# Reading a nanobody interface on a cyanobacterial phasin domain

The target is a phasin domain-containing protein from Cyanophyceae, possibly represented here by a single domain. The binder is a 115-residue nanobody, numbered sequentially rather than by an antibody scheme.

Target sequence: MEENSMPHEVAKERTQLAMEHARLAERHGMQLVERGKTLQQSASSQAAGQFIERQGELVQQHAKNAFELAKTAFESSGEAANQAYEASVEEHSKATEEYTKAIREFAELAQDHIEQSQARIKEVK

Starting binder: QVQLVESGGALVQPGGSLRLSCAASGFTSSIYAMRWYRQAPGKEREWVAGMKVSDGKTSYEDSVKGRFTISRDDARNTVYLQMNSLKPEDTAVYYCNVLARKEYWGQGTQVTVSS

Here is the predicted structure of the unmutated complex.
Amino acid sequence: MEENSMPHEVAKERTQLAMEHARLAERHGMQLVERGKTLQQSASSQAAGQFIERQGELVQQHAKNAFELAKTAFESSGEAANQAYEASVEEHSKATEEYTKAIREFAELAQDHIEQSQARIKEVK
Amino acid sequence: QVQLVESGGALVQPGGSLRLSCAASGFTSSIYAMRWYRQAPGKEREWVAGMKVSDGKTSYEDSVKGRFTISRDDARNTVYLQMNSLKPEDTAVYYCNVLARKEYWGQGTQVTVSS
């Protein structure tokens, strides 16, 4: 816990870390977009795939914003740097929210597959 | 095209008041903060006041607290700087700054406080 969080300039190390985390989030969004497109190749997962692709695009948008804001914070000083850093954190949180929605959708699709497989096994018996 | 247009700079006597305006247009992405900077002759540009767009929180450089007020017209993407009790040391070119994905700067407006 940083007891001495003062109205001073955000540390450059924190802004650099924020840039690195934003790049990772952007890569995760790209992976979601790719997986969403792959899911759309099957009728049984087409709707889930469309949703996951859209969420991946939103993750990328927020991650790109978070990166640029963190870079701006790194290049700025004083309260201006603090404002840019705070905006970066807010955008990163939005990326995480959209990512979580995509992961939930993927998990629900996987659960539906399991339930359908179990139902087919019961019918055979 | 992004445009920031400052206005309101003038020559005033010490103790006087001015209101600066900055109209922002052409932004295609979110605006996160709106700020004023100033640059006196022979000095580096310094931050004066800022407003966070999401919650309207304002902050001020110590030497202007209580004298300057930043405000915003929510409908028009216009930010204002009300400057009261002006002093000769407030003499500077005042710049509007908008934080979107990156920083954008206006051309500046001259404020001169002199007898």

The site is helical and rich in glutamate. It comprises target residues N65, E68, L69, T72, E79, A80, Q83, A84, E86, A87, E90, E91 and K94.

All structures and changes in binding here are computed, not measured. Every replacement is made in the binder, on the running best, which is initially the starting design.

## 1. K52R/E103Q

K52 in CDR2 forms salt bridges with target E86 and E90, while E103 in CDR3 rests against target T72. Does K52R/E103Q outperform the running best?

Prediction: No, they perform alike, and the starting design stays.

R52 pairs with target E86 but not E90, and Q103 still touches T72. Both replacements are conservative, which may explain the tolerance.

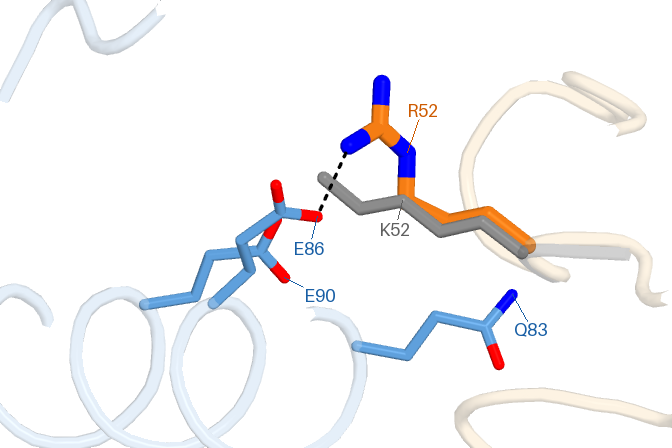
K52R beside target Q83, E86 and E90, with the old side chain gray, the new one orange and target residues blue, as in all close-ups. These views use one predicted model apiece and draw its polar contacts as dashes; the text goes by what most predictions agree on, which may be fewer bonds.

## 2. A33F/K52R

A33 in CDR1 only grazes target Q83, and K52 pairs with target E86 and E90. Is A33F/K52R a tighter or a looser binder?

Prediction: Tighter. Both replacements carry forward.

F33 lies against target Q83, and R52 adds close contact to its salt bridge with E86. Binder S59 gains a hydrogen bond to Q83, while binder R101 trades its hydrogen bond to N65 for packing. The ring plausibly covers surface that alanine cannot reach, though neither replacement is tested alone.

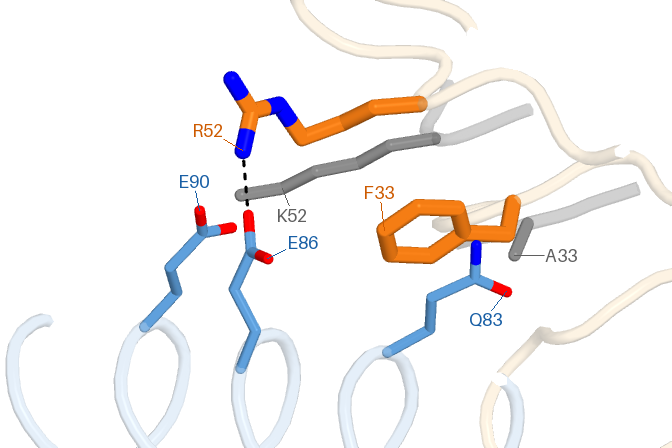
A33F and K52R near target Q83, E86 and E90.

## 3. F33L

F33 now rests on target Q83. What impact does F33L have on binding strength?

Prediction: Binding strength falls sharply, so F33 stays.

The model cannot place this variant reliably. A flat ring may suit the glutamine better than branched leucine does. Lost size alone is a poor explanation, since the starting design docks with alanine here.

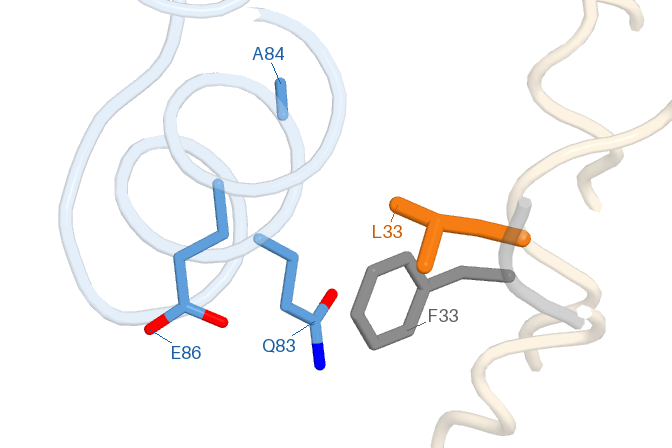
F33L near target Q83, A84 and E86.

## 4. F33Y/L99I

F33 contacts target Q83, and L99 in CDR3 sits against target L69 and A84. Should F33Y/L99I bind worse than the running best?

Prediction: Yes, far worse, and it is dropped.

No dependable pose emerges. Tyrosine adds a hydroxyl to accommodate, and isoleucine branches closer to the backbone than leucine. Either could spoil the fit.

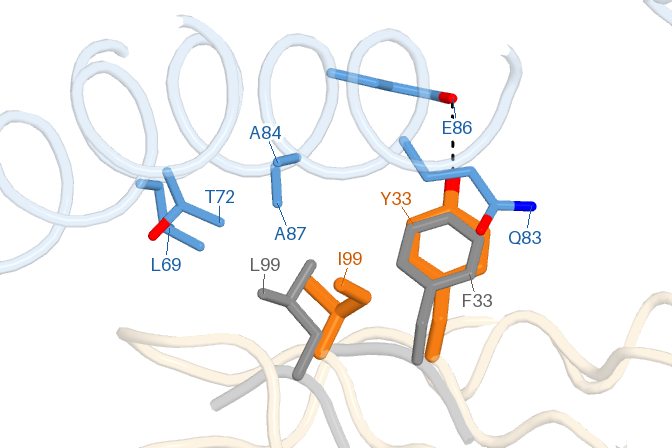
F33Y and L99I with target L69, T72, Q83, A84, E86 and A87.

## 5. F33W/M34I

F33 lies on target Q83, while neighboring M34 has no lasting contact with the target. Does F33W/M34I outperform the running best?

Prediction: Yes, it outperforms and becomes the running best.

W33 keeps the Q83 contact and hydrogen-bonds to target E86, as its ring NH allows. Binder S59 loses its bond to Q83. I34 stays off the target but might influence the loop from within, so the credit belongs to the pair.

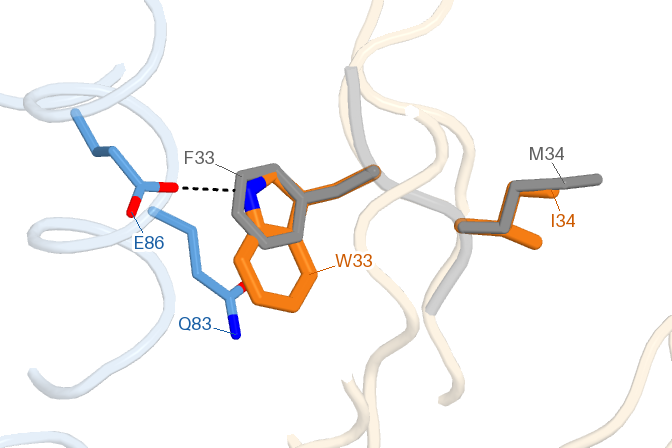
F33W and M34I near target Q83 and E86.

## 6. R52Y/T58I

R52 lies against target E86 and forms a salt bridge with it. T58, also in CDR2, makes no steady contact. Is R52Y/T58I a tighter or a looser binder?

Prediction: Much looser. Neither replacement is kept.

Y52 touches and hydrogen-bonds to target E90, and I58 remains out of contact. Binder K57 picks up a salt bridge with E86, while W33 swaps its E86 hydrogen bond for one to the Q83 backbone. Binder R35 loses its bond to the target A80 backbone. Removing a positive charge beside the glutamates may drive this rearrangement, although T58I could contribute.

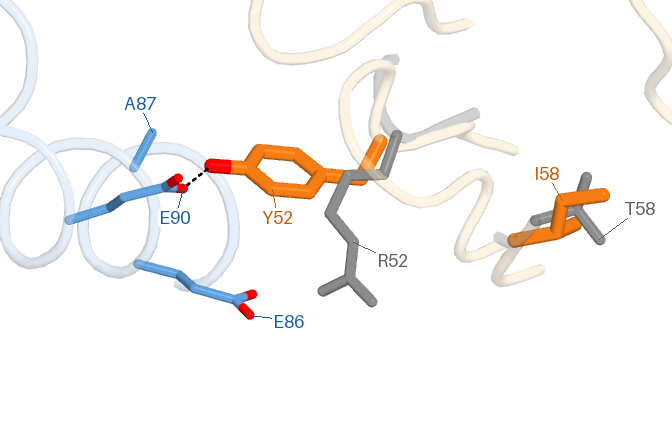
R52Y and T58I near target E86, A87 and E90.

## 7. R101Y

R101 in CDR3 lies along target N65 and E68. How does R101Y affect binding strength?

Prediction: Binding strength is essentially unaffected, and the running best stands.

Y101 retains the N65 contact. Binder S30 and Y32 gain hydrogen bonds to target K94, and Y32 reaches E90, while R52 loses its packing against E86. Arginine's charge appears dispensable at 101.

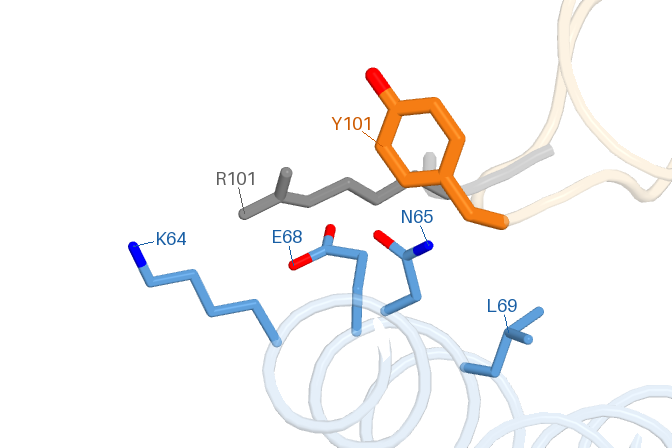
R101Y beside target K64, N65, E68 and L69.

## 8. R101N

The running best still has R101 against target N65 and E68. Should R101N bind worse?

Prediction: No, it should bind better, and N101 carries forward.

N101 sits against N65. Binder S30 and Y32 hydrogen-bond to target K94, and Y32 leaves L69 while gaining E90. R101Y makes the same gains without a predicted benefit, so they cannot be the whole explanation. A compact polar side chain may simply fit better here.

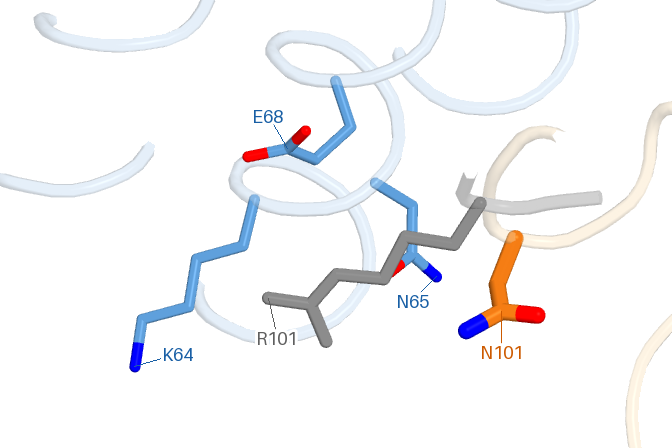
R101N beside target K64, N65 and E68.

## 9. E103F

E103 rests against target T72. Does E103F outperform the running best?

Prediction: No, it underperforms by a wide margin, and E103 stays.

F103 touches both T72 and A80 of the target, but the binder shifts. Its Y32 returns to L69 and the N101 backbone bonds to T72, while Y32's contact with E90 and the S30 and Y32 bonds to K94 disappear. The bulky ring probably gains local contact at the expense of the overall fit.

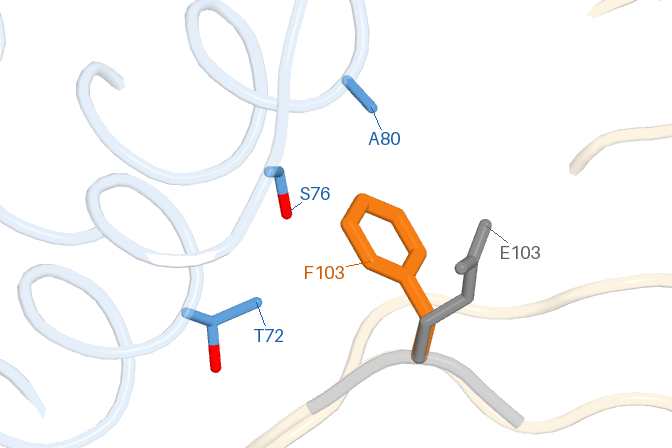
E103F with target T72, S76 and A80, the old binder laid onto the new pose.

## 10. Y32D

Y32 in CDR1 spans target A87, E90 and E91 and hydrogen-bonds to E91 and K94. Is Y32D a tighter or a looser binder?

Prediction: Far looser, so Y32 is retained.

D32 still touches A87 but loses the hydrogen bonds and brings a negative charge close to target E91. Repulsion and the loss of the ring's broad surface probably both contribute.

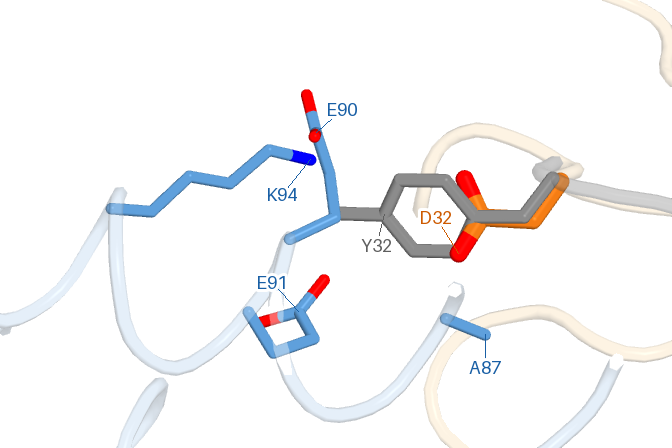
Y32D among target A87, E90, E91 and K94.

## 11. R35L/N101Q

R35 in CDR1 hydrogen-bonds to target Q83 and the backbone of A80, while N101 touches target N65. What does R35L/N101Q do to binding strength?

Prediction: Binding strength decreases greatly, and the variant is discarded.

Its placement on the target is uncertain. Leucine's side chain cannot make arginine's hydrogen bonds, which makes R35L a suspect, but the longer Q101 could also matter.

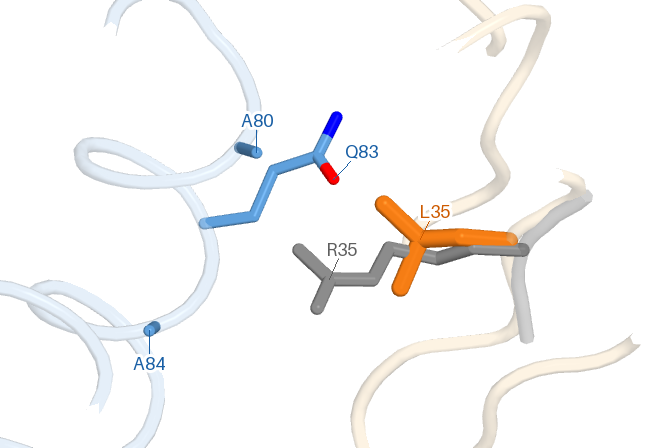
R35L near target A80, Q83 and A84, the variant laid onto the earlier design's pose.

## 12. R35L/S59K

R35 bonds to target A80 and Q83, while S59 in CDR2 just brushes target E79 and Q83. Should R35L/S59K bind worse than the running best?

Prediction: Yes, much worse. Neither replacement carries forward.

Again the model finds no trustworthy arrangement. Lysine could in principle pair with target E79, but nothing suggests that it compensates here. The shared R35L is the simplest explanation for this result and the previous one.

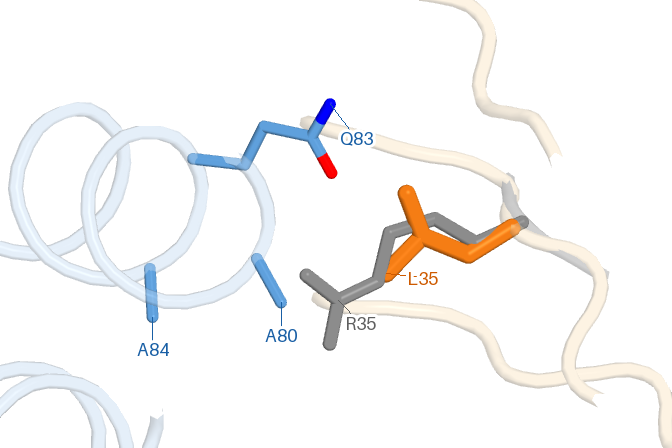
R35L with target A80, Q83 and A84, the variant overlaid on the earlier design's pose.

## 13. Y32W/S59T

Y32 covers target A87, E90 and E91 and bonds to E91 and K94. S59 lightly touches target E79 and Q83. Does Y32W/S59T outperform the running best?

Prediction: No, they perform alike, and the running best is unchanged.

W32 covers the same residues and keeps the E91 hydrogen bond, while T59 skims Q83. Neither W32 nor binder S30 bonds to K94. This suggests that an aromatic ring with a donor for E91 matters more than the K94 bonds.

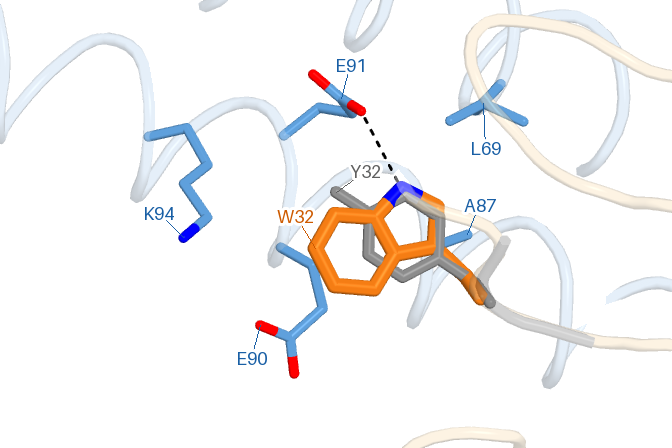
Y32W among target L69, A87, E90, E91 and K94.

## 14. L99G/K102S

L99 nestles against target L69, Q83 and A84. K102, also in CDR3, has only glancing contact with target E68 and L69. Is L99G/K102S a tighter or a looser binder?

Prediction: Much looser, and both original residues stay.

The variant has no well-defined docked position. Glycine removes a side chain from a largely nonpolar patch and frees the loop, which is the likelier cause. K102S also removes a positive charge near target E68 and cannot be excluded.

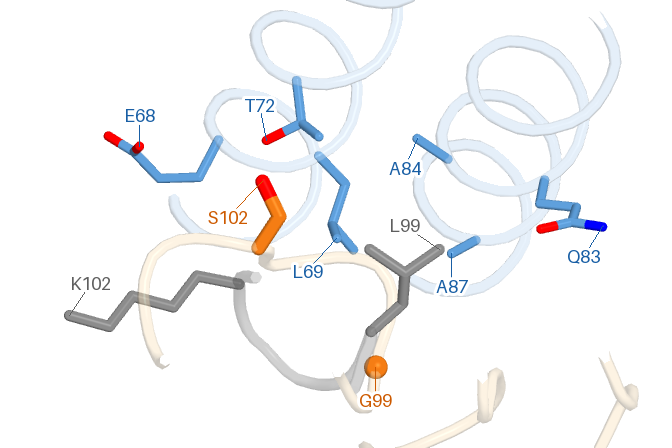
L99G and K102S with target E68, L69, T72, Q83, A84 and A87, the variant laid onto the earlier design's pose.

## 15. W33F

W33 lies on target Q83 and hydrogen-bonds to target E86. What impact does W33F have on binding strength?

Prediction: Binding strength barely changes, and W33 stays.

F33 touches both Q83 and E86 without the hydrogen bond. Binder L99 loses contact with L69, and E103 with T72. Either ring evidently serves in this background, so the predicted gain from F33W/M34I cannot simply be assigned to tryptophan's hydrogen bond.

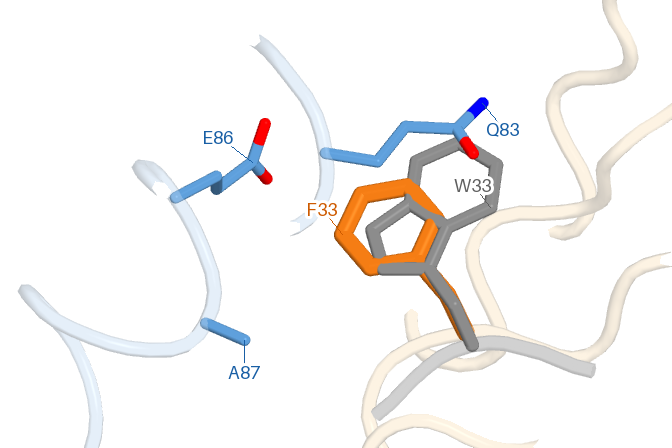
W33F beside target Q83, E86 and A87.

## 16. R35L/S59R

R35 donates hydrogen bonds to target Q83 and the A80 backbone, and S59 sits at the fringe of target E79 and Q83. Should R35L/S59R bind worse than the running best?

Prediction: Yes, far worse, and it is set aside.

No reliable complex results, so an arginine at 59 does not appear to stand in for the one at 35. R35L fares badly with each partner tried, which implicates it strongly, although it is never tested alone.

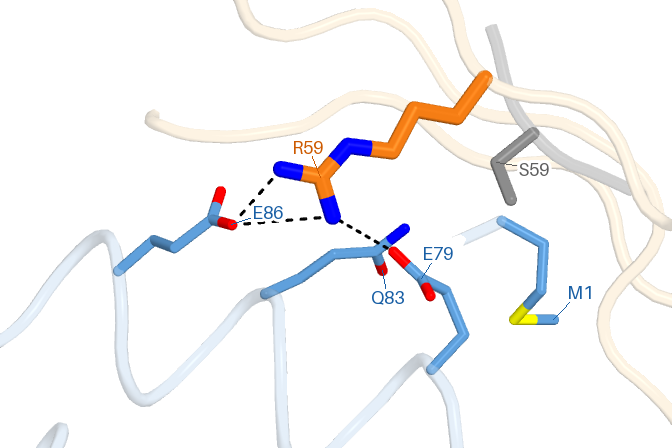
S59R with target M1, E79, Q83 and E86.

## 17. N101T

N101 rests against target N65. Does N101T outperform the running best?

Prediction: No, it underperforms, so N101 remains.

T101 touches target N65 and E68, and its backbone bonds to T72. Binder Y32 regains L69 and R35 settles against A80, but Y32's contact with E90 and the S30 and Y32 bonds to K94 are lost. Threonine is also small and polar, so its branching near the backbone may be what alters the fit.

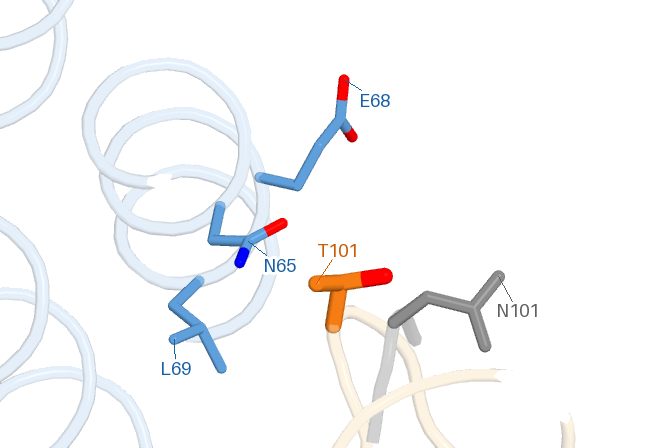
N101T near target N65, E68 and L69, the old binder laid onto the new pose.

## 18. N101D

N101 again starts against target N65. Is N101D a tighter or a looser binder?

Prediction: Neither. Expected affinity roughly matches the running best, which keeps N101.

D101 preserves the N65 contact, with no change noted elsewhere. Aspartate has nearly the shape of asparagine, suggesting that shape matters more than charge at this position.

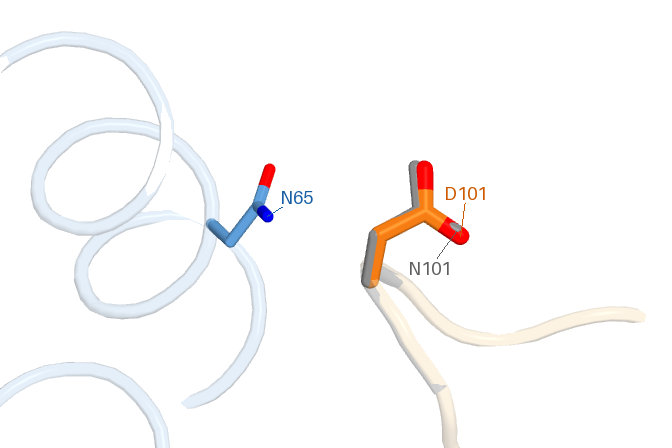
N101D beside target N65.

## 19. S30I/A100P

S30 in CDR1 hydrogen-bonds to target K94, and A100 in CDR3 grazes target L69. How does S30I/A100P affect binding strength?

Prediction: Binding strength decreases, and neither replacement is kept.

I30 has no hydroxyl and merely brushes K94, while P100 still grazes L69. Y32W/S59T loses the same S30 bond at no predicted cost, so that loss may not explain the result. Proline's constraint on the loop or isoleucine's bulk could be responsible.

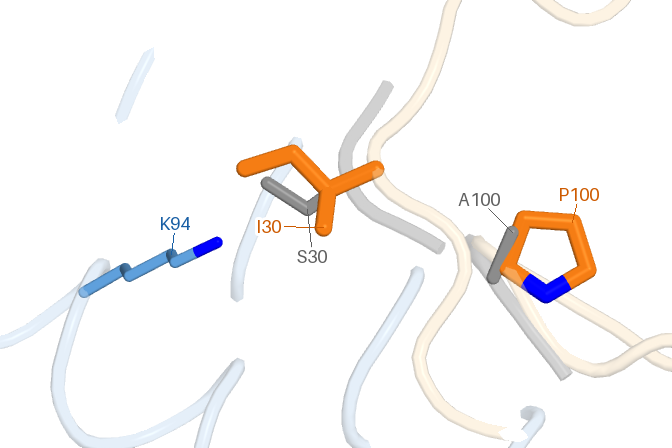
S30I and A100P, with target K94.

## What this target wants from a binder

The overall best is the design from variant 8, which differs from the start by A33W/M34I/K52R/R101N. It is predicted to bind far better than the start, with a confidently modelled interface.

Final binder: QVQLVESGGALVQPGGSLRLSCAASGFTSSIYWIRWYRQAPGKEREWVAGMRVSDGKTSYEDSVKGRFTISRDDARNTVYLQMNSLKPEDTAVYYCNVLANKEYWGQGTQVTVSS

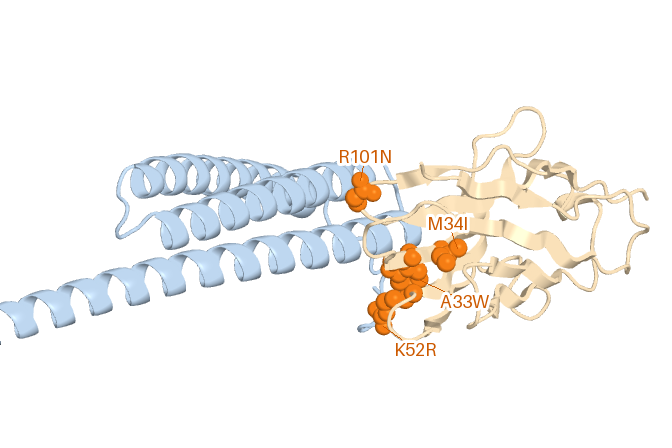
The whole final complex, with the target pale blue, the binder pale orange and side chains that differ from the start as orange spheres.

The predictions favor aromatic side chains at two binder positions. Position 32 takes tyrosine or tryptophan, covering target A87, E90 and E91 and donating a hydrogen bond to E91. Position 33 takes tryptophan or phenylalanine against target Q83.

They also favor keeping R35 for target Q83 and the A80 backbone, a positive residue at 52 for E86, and L99 against L69, Q83 and A84, though these preferences rest on paired replacements. Binder position 101 does best with asparagine or aspartate beside target N65. Position 103 suits glutamate beside T72, and probably glutamine too. Framework W47, never varied, lies against target E79, A80 and Q83 and hydrogen-bonds to Q83.

The predictions argue against aspartate at 32, leucine at 33, threonine at 101 and phenylalanine at 103, and less directly against losing R35 or L99. Extra contacts at one position are not enough, because they can come with losses across the rest of the site.